# Refining a nanobody against an E. coli RHS repeat protein

The starting design is a nanobody that lies across the strands of an Escherichia coli RHS repeat domain-containing protein and reaches the adjoining loops. No experiment stands behind the structures or binding outcomes here; all are predictions.

Target, possibly a single domain: GRRTEYGLKRRTEYGLNVVSGDITDITTPDGRETKFYYNDGNQLTAVVSPDGLESRREYDEPGRLVSETSRSGETVRYRYDDAHSELPATTTDATGSTRQMTWSRYGQLLAFTDCSGYQTRYEYD

Starting nanobody: DVQLVESGGGLVQPGGSLRLSCAASESISRYQPSAWYRQGPGEQRELVAVIISADDTFYADSVKGRFTISRDNAKNMVYLLMSNLRPEDTAVYYCNRVGDGPWGQGTQVTVSS

Predicted complex (target, then binder):
Amino acid sequence: GRRTEYGLKRRTEYGLNVVSGDITDITTPDGRETKFYYNDGNQLTAVVSPDGLESRREYDEPGRLVSETSRSGETVRYRYDDAHSELPATTTDATGSTRQMTWSRYGQLLAFTDCSGYQTRYEYD
Amino acid sequence: DVQLVESGGGLVQPGGSLRLSCAASESISRYQPSAWYRQGPGEQRELVAVIISADDTFYADSVKGRFTISRDNAKNMVYLLMSNLRPEDTAVYYCNRVGDGPWGQGTQVTVSS
């Protein structure tokens, strides 16, 4: 309760989980805090902003991202055709519009099909 | 095991720009949040920037407005665009996934006249 705080820091600070090393919070100099939450696999599942709004992420059993929900409530979904691939074949945005991707065996994008069905193909040397 | 490879460092004059790159092995989920850290001579490693999504980024106050973190999920790359560089930005820069992974070799950035 005394004025002994003349050395107070005026910088953004962050907290870490001492075991995993995960970022648990970020606090700006004005005291506004953003918090980060993780599942048992140490994957980020939620970010809570200072205003209390939350973004969320969901994962399938192998640990691949299947949805992200923004703080405004908009959700993007990811679908995988190949059980061995961590590269999504389809994204569906909050309006329900779907985009499709085809990947090489090396993880390079070969084709992108937009929501109108228009396809762009990519070549690599 | 998982490999994170930083590149793009170098010697640059004050006010200059550099783009750092972070490549992850194919086994790393390319949609996981990522971060850049730096460690200056005799200093502790400090957080520089975090990217959760294209619209969800965080920056240390010392670099806000000058550095931009971005991600290219198709190439499994994370970038740090550094502008208006200052001598105090001199450090080894490291990328890492938020909440996972060992530290790589880093990439040296030196800002000197």

Numbering is sequential along each chain, not by an antibody scheme. In the binder's CDR2, Ile52 and Phe58 cover a largely hydrophobic patch formed by target Ile26, Thr34, Phe36 and Leu44, while Asp56 pairs with target Arg71. CDR1 lies beside target Arg57 and Leu65, and CDR3 touches target Ile23. Framework residues Leu47 and Asp61 meet target Tyr14 and Thr12, respectively.

Each variant is made from, and compared with, the working design: the best so far.

## CDR2, CDR1 and the central strands

The first variant changes Ser29 to Gln and Asp56 to Tyr. Ser29 has no stable contact, while Asp56 makes the salt bridge to target Arg71. The pair is predicted to be deleterious, and no reliable binding pose emerges. Tyrosine may be too bulky here, but neither change is tested alone.

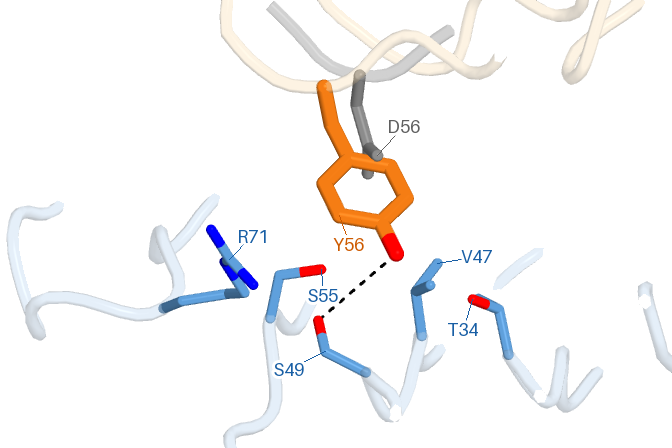
Asp56 to Tyr near target Ser55 and Arg71, with the old side chain gray, the new one orange and target residues blue. Each close-up shows one of several predicted models, with close polar atoms joined by dashes; the text counts only contacts that most of the models share.

Next come Arg30 to Tyr, Ile52 to Trp and Asp56 to Asn. The old side chains meet target Leu87, the Phe36 and Leu44 patch, and Arg71, respectively. The predicted effect is deleterious, with the binder's placement uncertain. Tryptophan could crowd the patch, though the other changes may share responsibility.

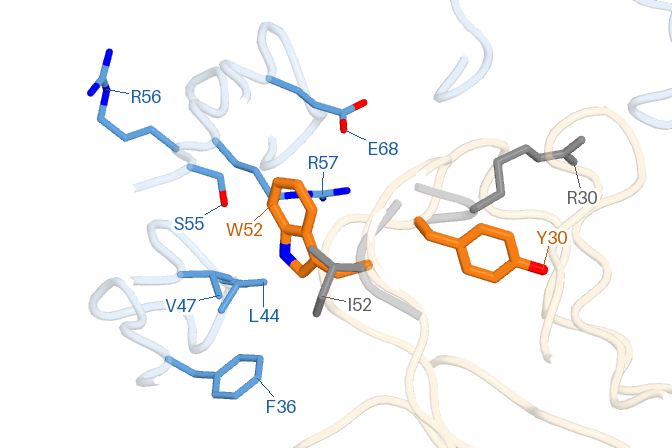
Ile52 to Trp and Arg30 to Tyr, overlaid on the earlier pose, with target Phe36, Leu44 and Arg57.

Ile52 to Asp alone replaces the residue that rests on target Phe36 and Leu44 and hydrogen-bonds through its backbone to target Arg57. This is predicted to be deleterious, so the starting design stays. No dependable pose results, plausibly because burying a carboxylate against nonpolar groups strips away its water without compensation.

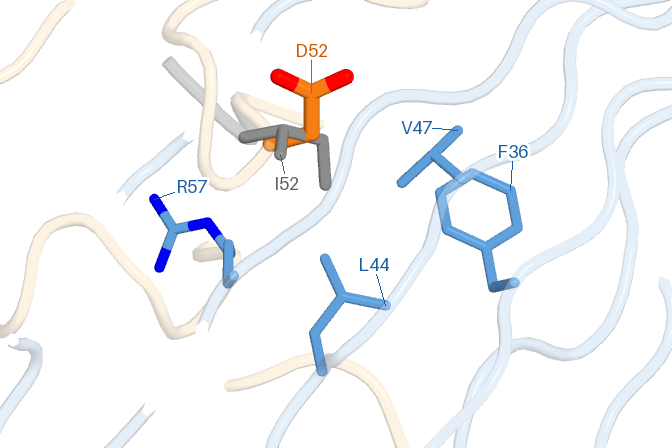
Ile52 to Asp, overlaid on the earlier pose, with target Phe36, Leu44, Val47 and Arg57.

## The Ile26 patch and the Asp22 loop

Phe58 to Ile is paired with Asp100 to Asn. Phe58 lies on target Ile26, Thr34 and Phe36, and Asp100 grazes target Asp22. The variant is predicted to be beneficial and becomes the working design.

Ile58 keeps the same partners, while Asn100 hydrogen-bonds to the target's Ser20 backbone, touches its Gly21 and makes a backbone hydrogen bond to its Asp22. The pose shifts, bringing binder Arg30 to target Trp103 and Gly107. Isoleucine may fit the patch better, and the neutral amide may relieve repulsion from target Asp22.

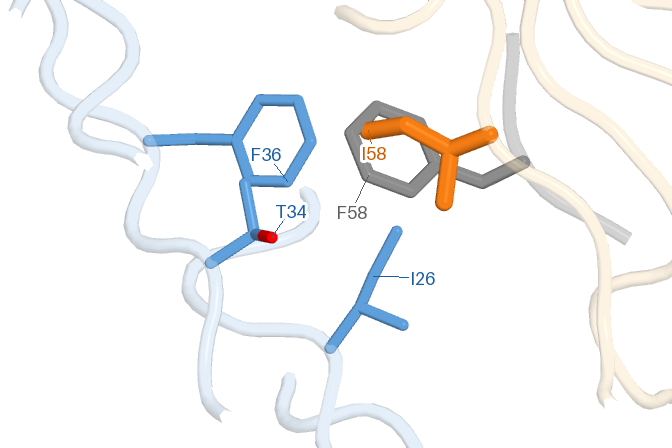
Phe58 to Ile beside target Ile26, Thr34 and Phe36.

Asn100 to Gln lengthens the amide that engages target Ser20, Gly21 and Asp22. The prediction is neutral, and Asn100 stays. Glutamine keeps only the bond to Ser20, but binder Glu43 and Glu46 gain salt bridges to target Arg11, perhaps offsetting the loss.

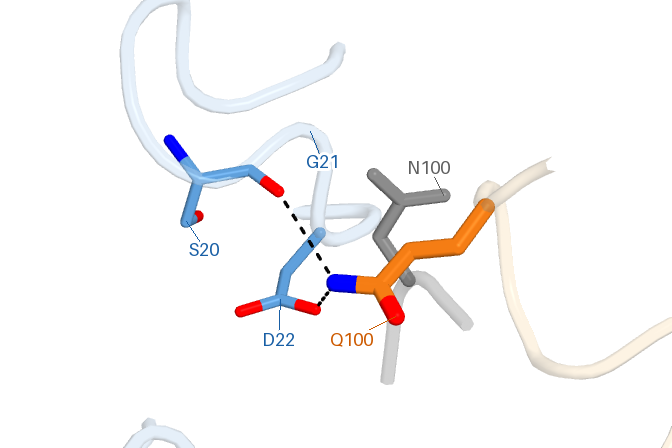
Asn100 to Gln beside target Ser20, Gly21 and Asp22.

## Around target Arg57 and Phe36

Tyr31 to Leu, Gln32 to Tyr and Val50 to Leu come together. Tyr31 touches target Tyr78 and Pro88, and its backbone bonds to target Arg57. Gln32 only brushes target Arg57, Tyr59 and Leu65, as Val50 does target Ile26. The combination is predicted to be deleterious. In a shifted pose, Tyr32 meets target Arg57 and Leu65, and Leu50 reaches target Phe36, but Leu31 has no lasting contact. That loss may outweigh the new packing.

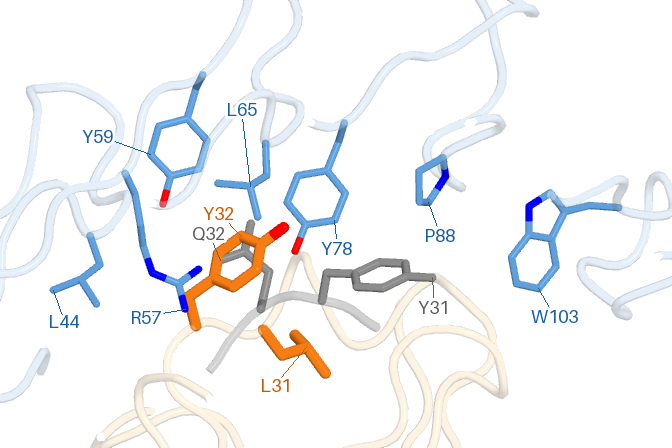
Gln32 to Tyr and Tyr31 to Leu, with target Arg57, Leu65, Tyr78 and Pro88.

Another variant combines Arg30 to Thr, Tyr31 to Trp and Ile52 to Glu. Arg30 contacts target Trp103 and Gly107, the other two bond through their backbones to target Arg57, and Ile52 now rests on target Val47. The predicted effect is strongly deleterious, leaving no trustworthy pose. Acid at position 52 is a likely contributor, given the earlier aspartate result.

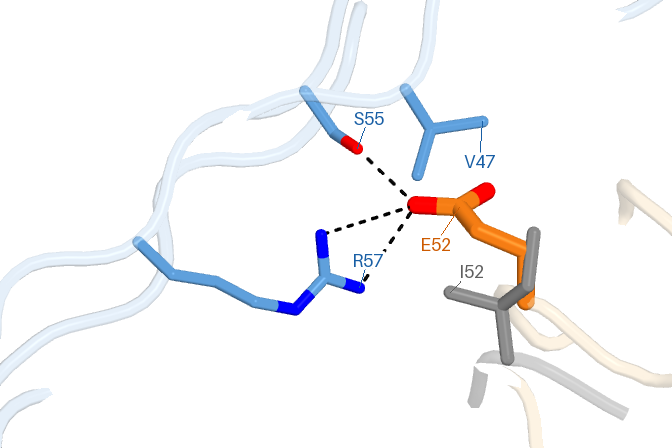
Ile52 to Glu beside target Val47, Ser55 and Arg57.

Ile58 to Phe restores the original ring where isoleucine touches target Ile26, Thr34 and Phe36. This single reversal is predicted to be strongly deleterious, and the binder cannot be placed reliably. Ile58 therefore matters in its own right, at least alongside Asn100, probably because the shifted pose suits a smaller, branched side chain.

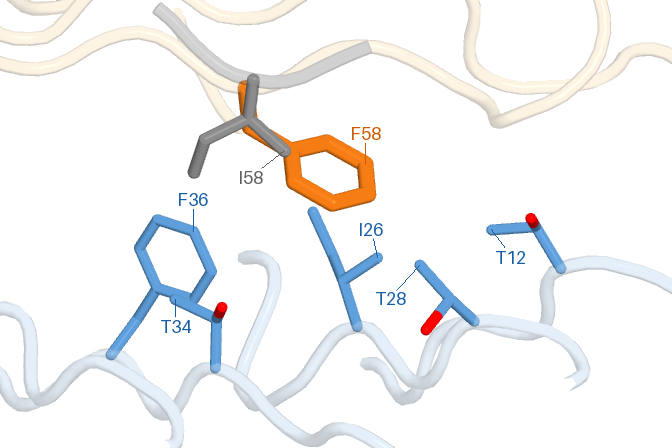
Ile58 to Phe among target Ile26, Thr28, Thr34 and Phe36.

Pro33 to Tyr and Gly99 to Asn replace a proline lying against target Leu44 and Arg57 and a glycine skimming target Asp22 and Tyr38. Together they are predicted to be neutral and are not kept. Tyr33 touches target Ile23 and bonds to its backbone, while Asn99 reaches target Leu16. As the pose moves, binder Arg30 leaves target Trp103 and Gly107, so gains and losses may cancel.

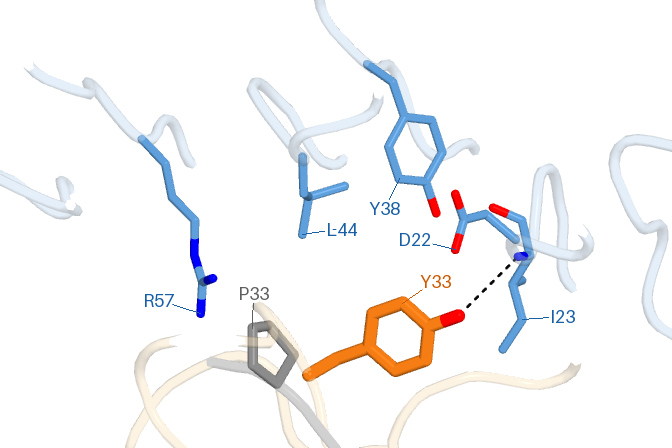
Pro33 to Tyr with target Ile23, Leu44 and Arg57.

Ile52 to Lys is tried with binder Tyr59 to Ser. The isoleucine contacts target Val47 and Arg57, while the tyrosine scarcely reaches target Thr12. The variant is predicted to be strongly deleterious and lacks a credible pose. Lysine would put positive charge near both a nonpolar surface and an arginine, although the serine's share is unknown.

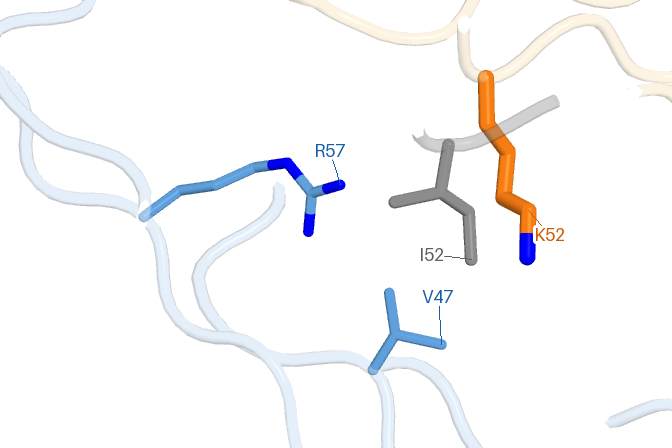
Ile52 to Lys beside target Val47 and Arg57.

Gln32 to Val alters a residue in only glancing contact with target Arg57, Tyr59 and Leu65. The change is neutral in the prediction, and glutamine remains. Valine finds no consistent partner, suggesting that this side chain contributes little in the current pose.

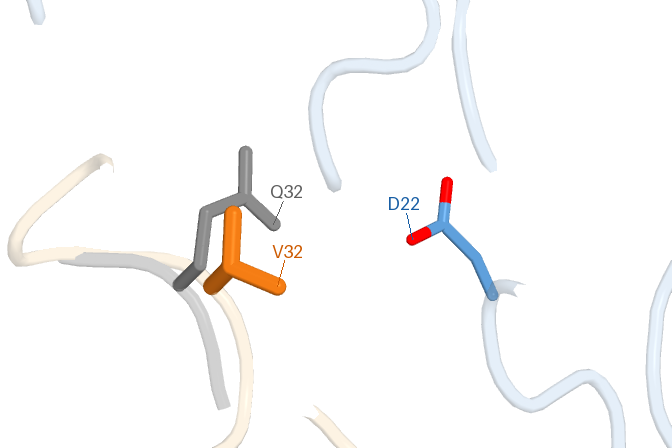
Gln32 to Val with target Asp22, the old binder overlaid on the new pose.

Ser34 to Met accompanies two reversals, Ile58 to Phe and Asn100 to Asp. Ser34 has no regular partner, Ile58 covers the target's Ile26 patch, and Asn100 holds its Asp22 loop. A strongly deleterious effect is predicted, with no well-defined pose. The phenylalanine could suffice to explain this, so little can be concluded about the other changes.

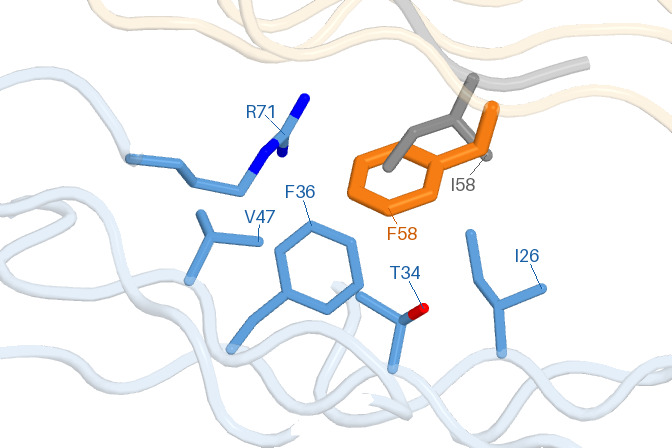
Ile58 to Phe with target Ile26, Thr34, Phe36 and Val47.

Pro33 to Val exchanges the ring against target Leu44 and Arg57 for another small hydrophobic group. It is predicted to be neutral, and proline stays. Valine touches target Phe36 and Leu44, but the pose shifts and binder Tyr31 loses its bond to target Arg57, apparently an even trade.

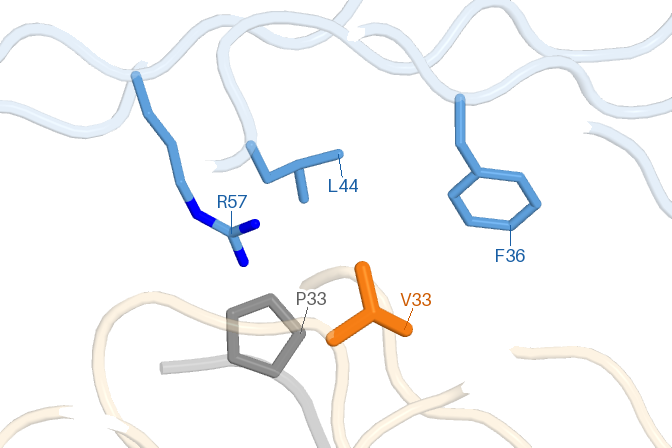
Pro33 to Val beside target Phe36, Leu44 and Arg57.

## The edges of the central patch

Asp56 to Lys reverses the charge paired with target Arg71, while Val98 to Ile enlarges a residue now touching target Phe36. The pair is predicted to be strongly deleterious. No reliable pose is available, but repulsion between the lysine and target Arg71 is a reasonable suspect.

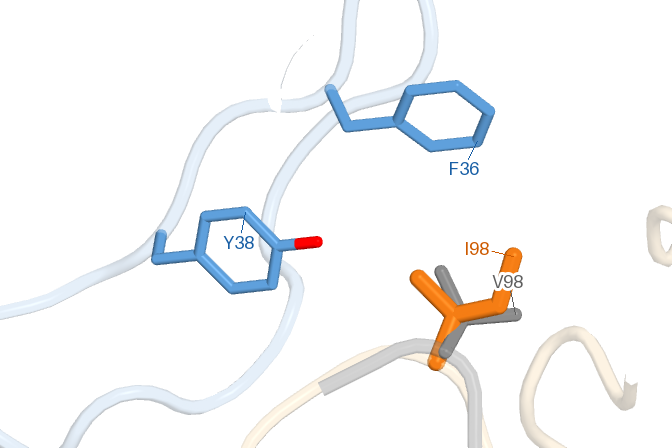
Val98 to Ile beside target Phe36 and Tyr38.

Ser27 to Lys changes a CDR1 residue that just reaches target Glu86. The prediction is beneficial, and Lys27 enters the working design. The lysine itself makes no persistent contact, so its own contacts do not explain the gain. The pose shifts: binder Arg97 forms a salt bridge with target Asp22, Val98 meets target Gly21, and Tyr31 trades target Tyr78 for Leu65. Longer-range attraction to acidic target residues may play a part.

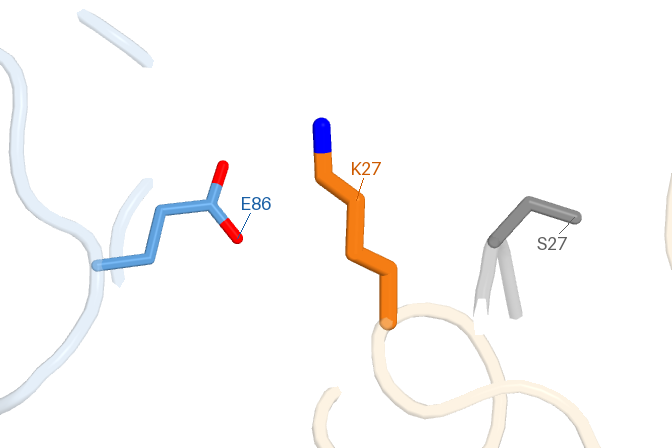
Ser27 to Lys with target Glu86, the old binder overlaid on the new pose.

Arg30 to Trp and Tyr31 to Trp place large rings in CDR1, where Arg30 now touches target Pro88 and Tyr31 contacts target Arg57 and Leu65. This variant is predicted to be neutral and is set aside. Trp30 adds target Leu65 and Tyr78, and Trp31 adds target Tyr59, Arg64 and Glu86. Broader contact alone evidently does not ensure better predicted binding.

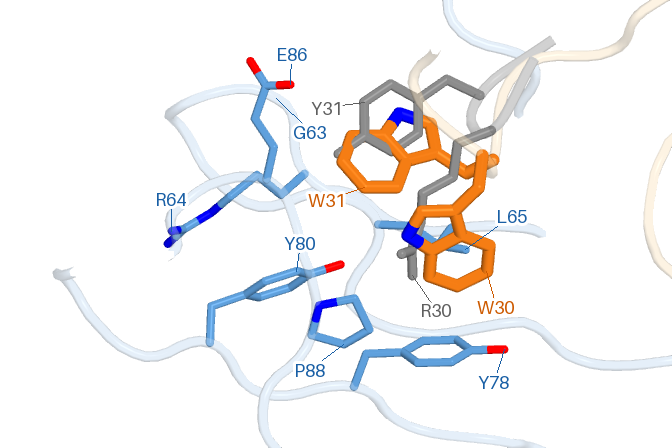
Arg30 to Trp and Tyr31 to Trp, with target Arg64, Leu65, Tyr78, Glu86 and Pro88.

Tyr31 to Phe, Asp56 to Gln and Val98 to Lys span all three CDRs. Tyr31 contacts target Arg57 and Leu65, Asp56 pairs with target Arg71, and Val98 touches target Gly21. The combination is predicted to be beneficial and is carried forward.

Phe31 preserves the tyrosine's contacts. Gln56 gives up the salt bridge but lies against target Arg71 and hydrogen-bonds to target Ser55. Lys98 forms a salt bridge with target Asp22 and bonds to the target's Ser20 backbone. The unchanged binder Gln32 also gains hydrogen bonds to target Tyr59 and the Leu44 backbone. The new charge pair is an appealing explanation, but no variant isolates it.

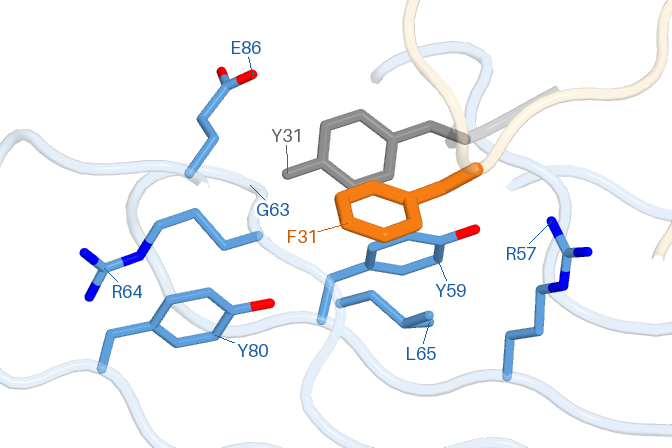
Tyr31 to Phe among target Arg57, Tyr59, Arg64 and Leu65.

## The whole interface

The best design overall carries Ser27 to Lys, Tyr31 to Phe, Asp56 to Gln, Phe58 to Ile, Val98 to Lys and Asp100 to Asn. Together these are predicted to be strongly beneficial relative to the start, with moderate confidence in the modelled interface.

Final nanobody: DVQLVESGGGLVQPGGSLRLSCAASEKISRFQPSAWYRQGPGEQRELVAVIISADQTIYADSVKGRFTISRDNAKNMVYLLMSNLRPEDTAVYYCNRKGNGPWGQGTQVTVSS

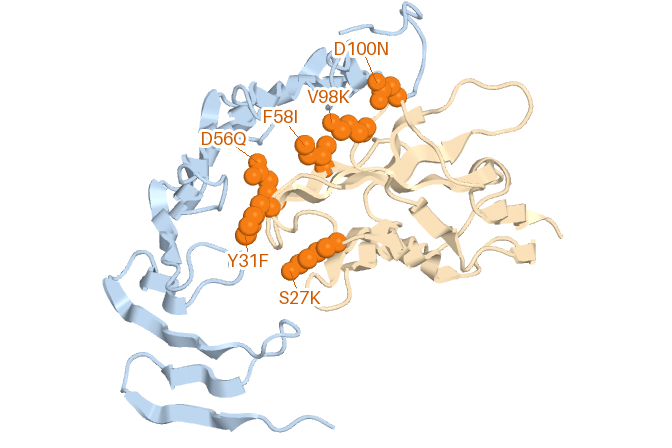
The final complex, with the target pale blue, the binder pale orange and side chains that differ from the start as orange spheres.

The predictions favor a compact hydrophobic center, with binder Ile52 and Ile58 covering target Ile26, Thr34, Phe36 and Val47. Beside the target's Asp22 loop they favor positive and neutral polar side chains, supplied by binder Arg97, Lys98 and Asn100, with glutamine also tolerated at 100. In CDR1, an aromatic residue at 31 suits target Leu65 while its backbone bonds to target Arg57, and lysine is favored at 27 despite lacking a fixed partner. Binder position 56 accommodates aspartate or glutamine beside target Arg71.

The clearest things to avoid in the binder are aspartate at 52 and a return to phenylalanine at 58. Other charged or bulky residues at 52, leucine at 31, and tyrosine, asparagine or lysine at 56 also appear only in disfavored variants, though always alongside other changes.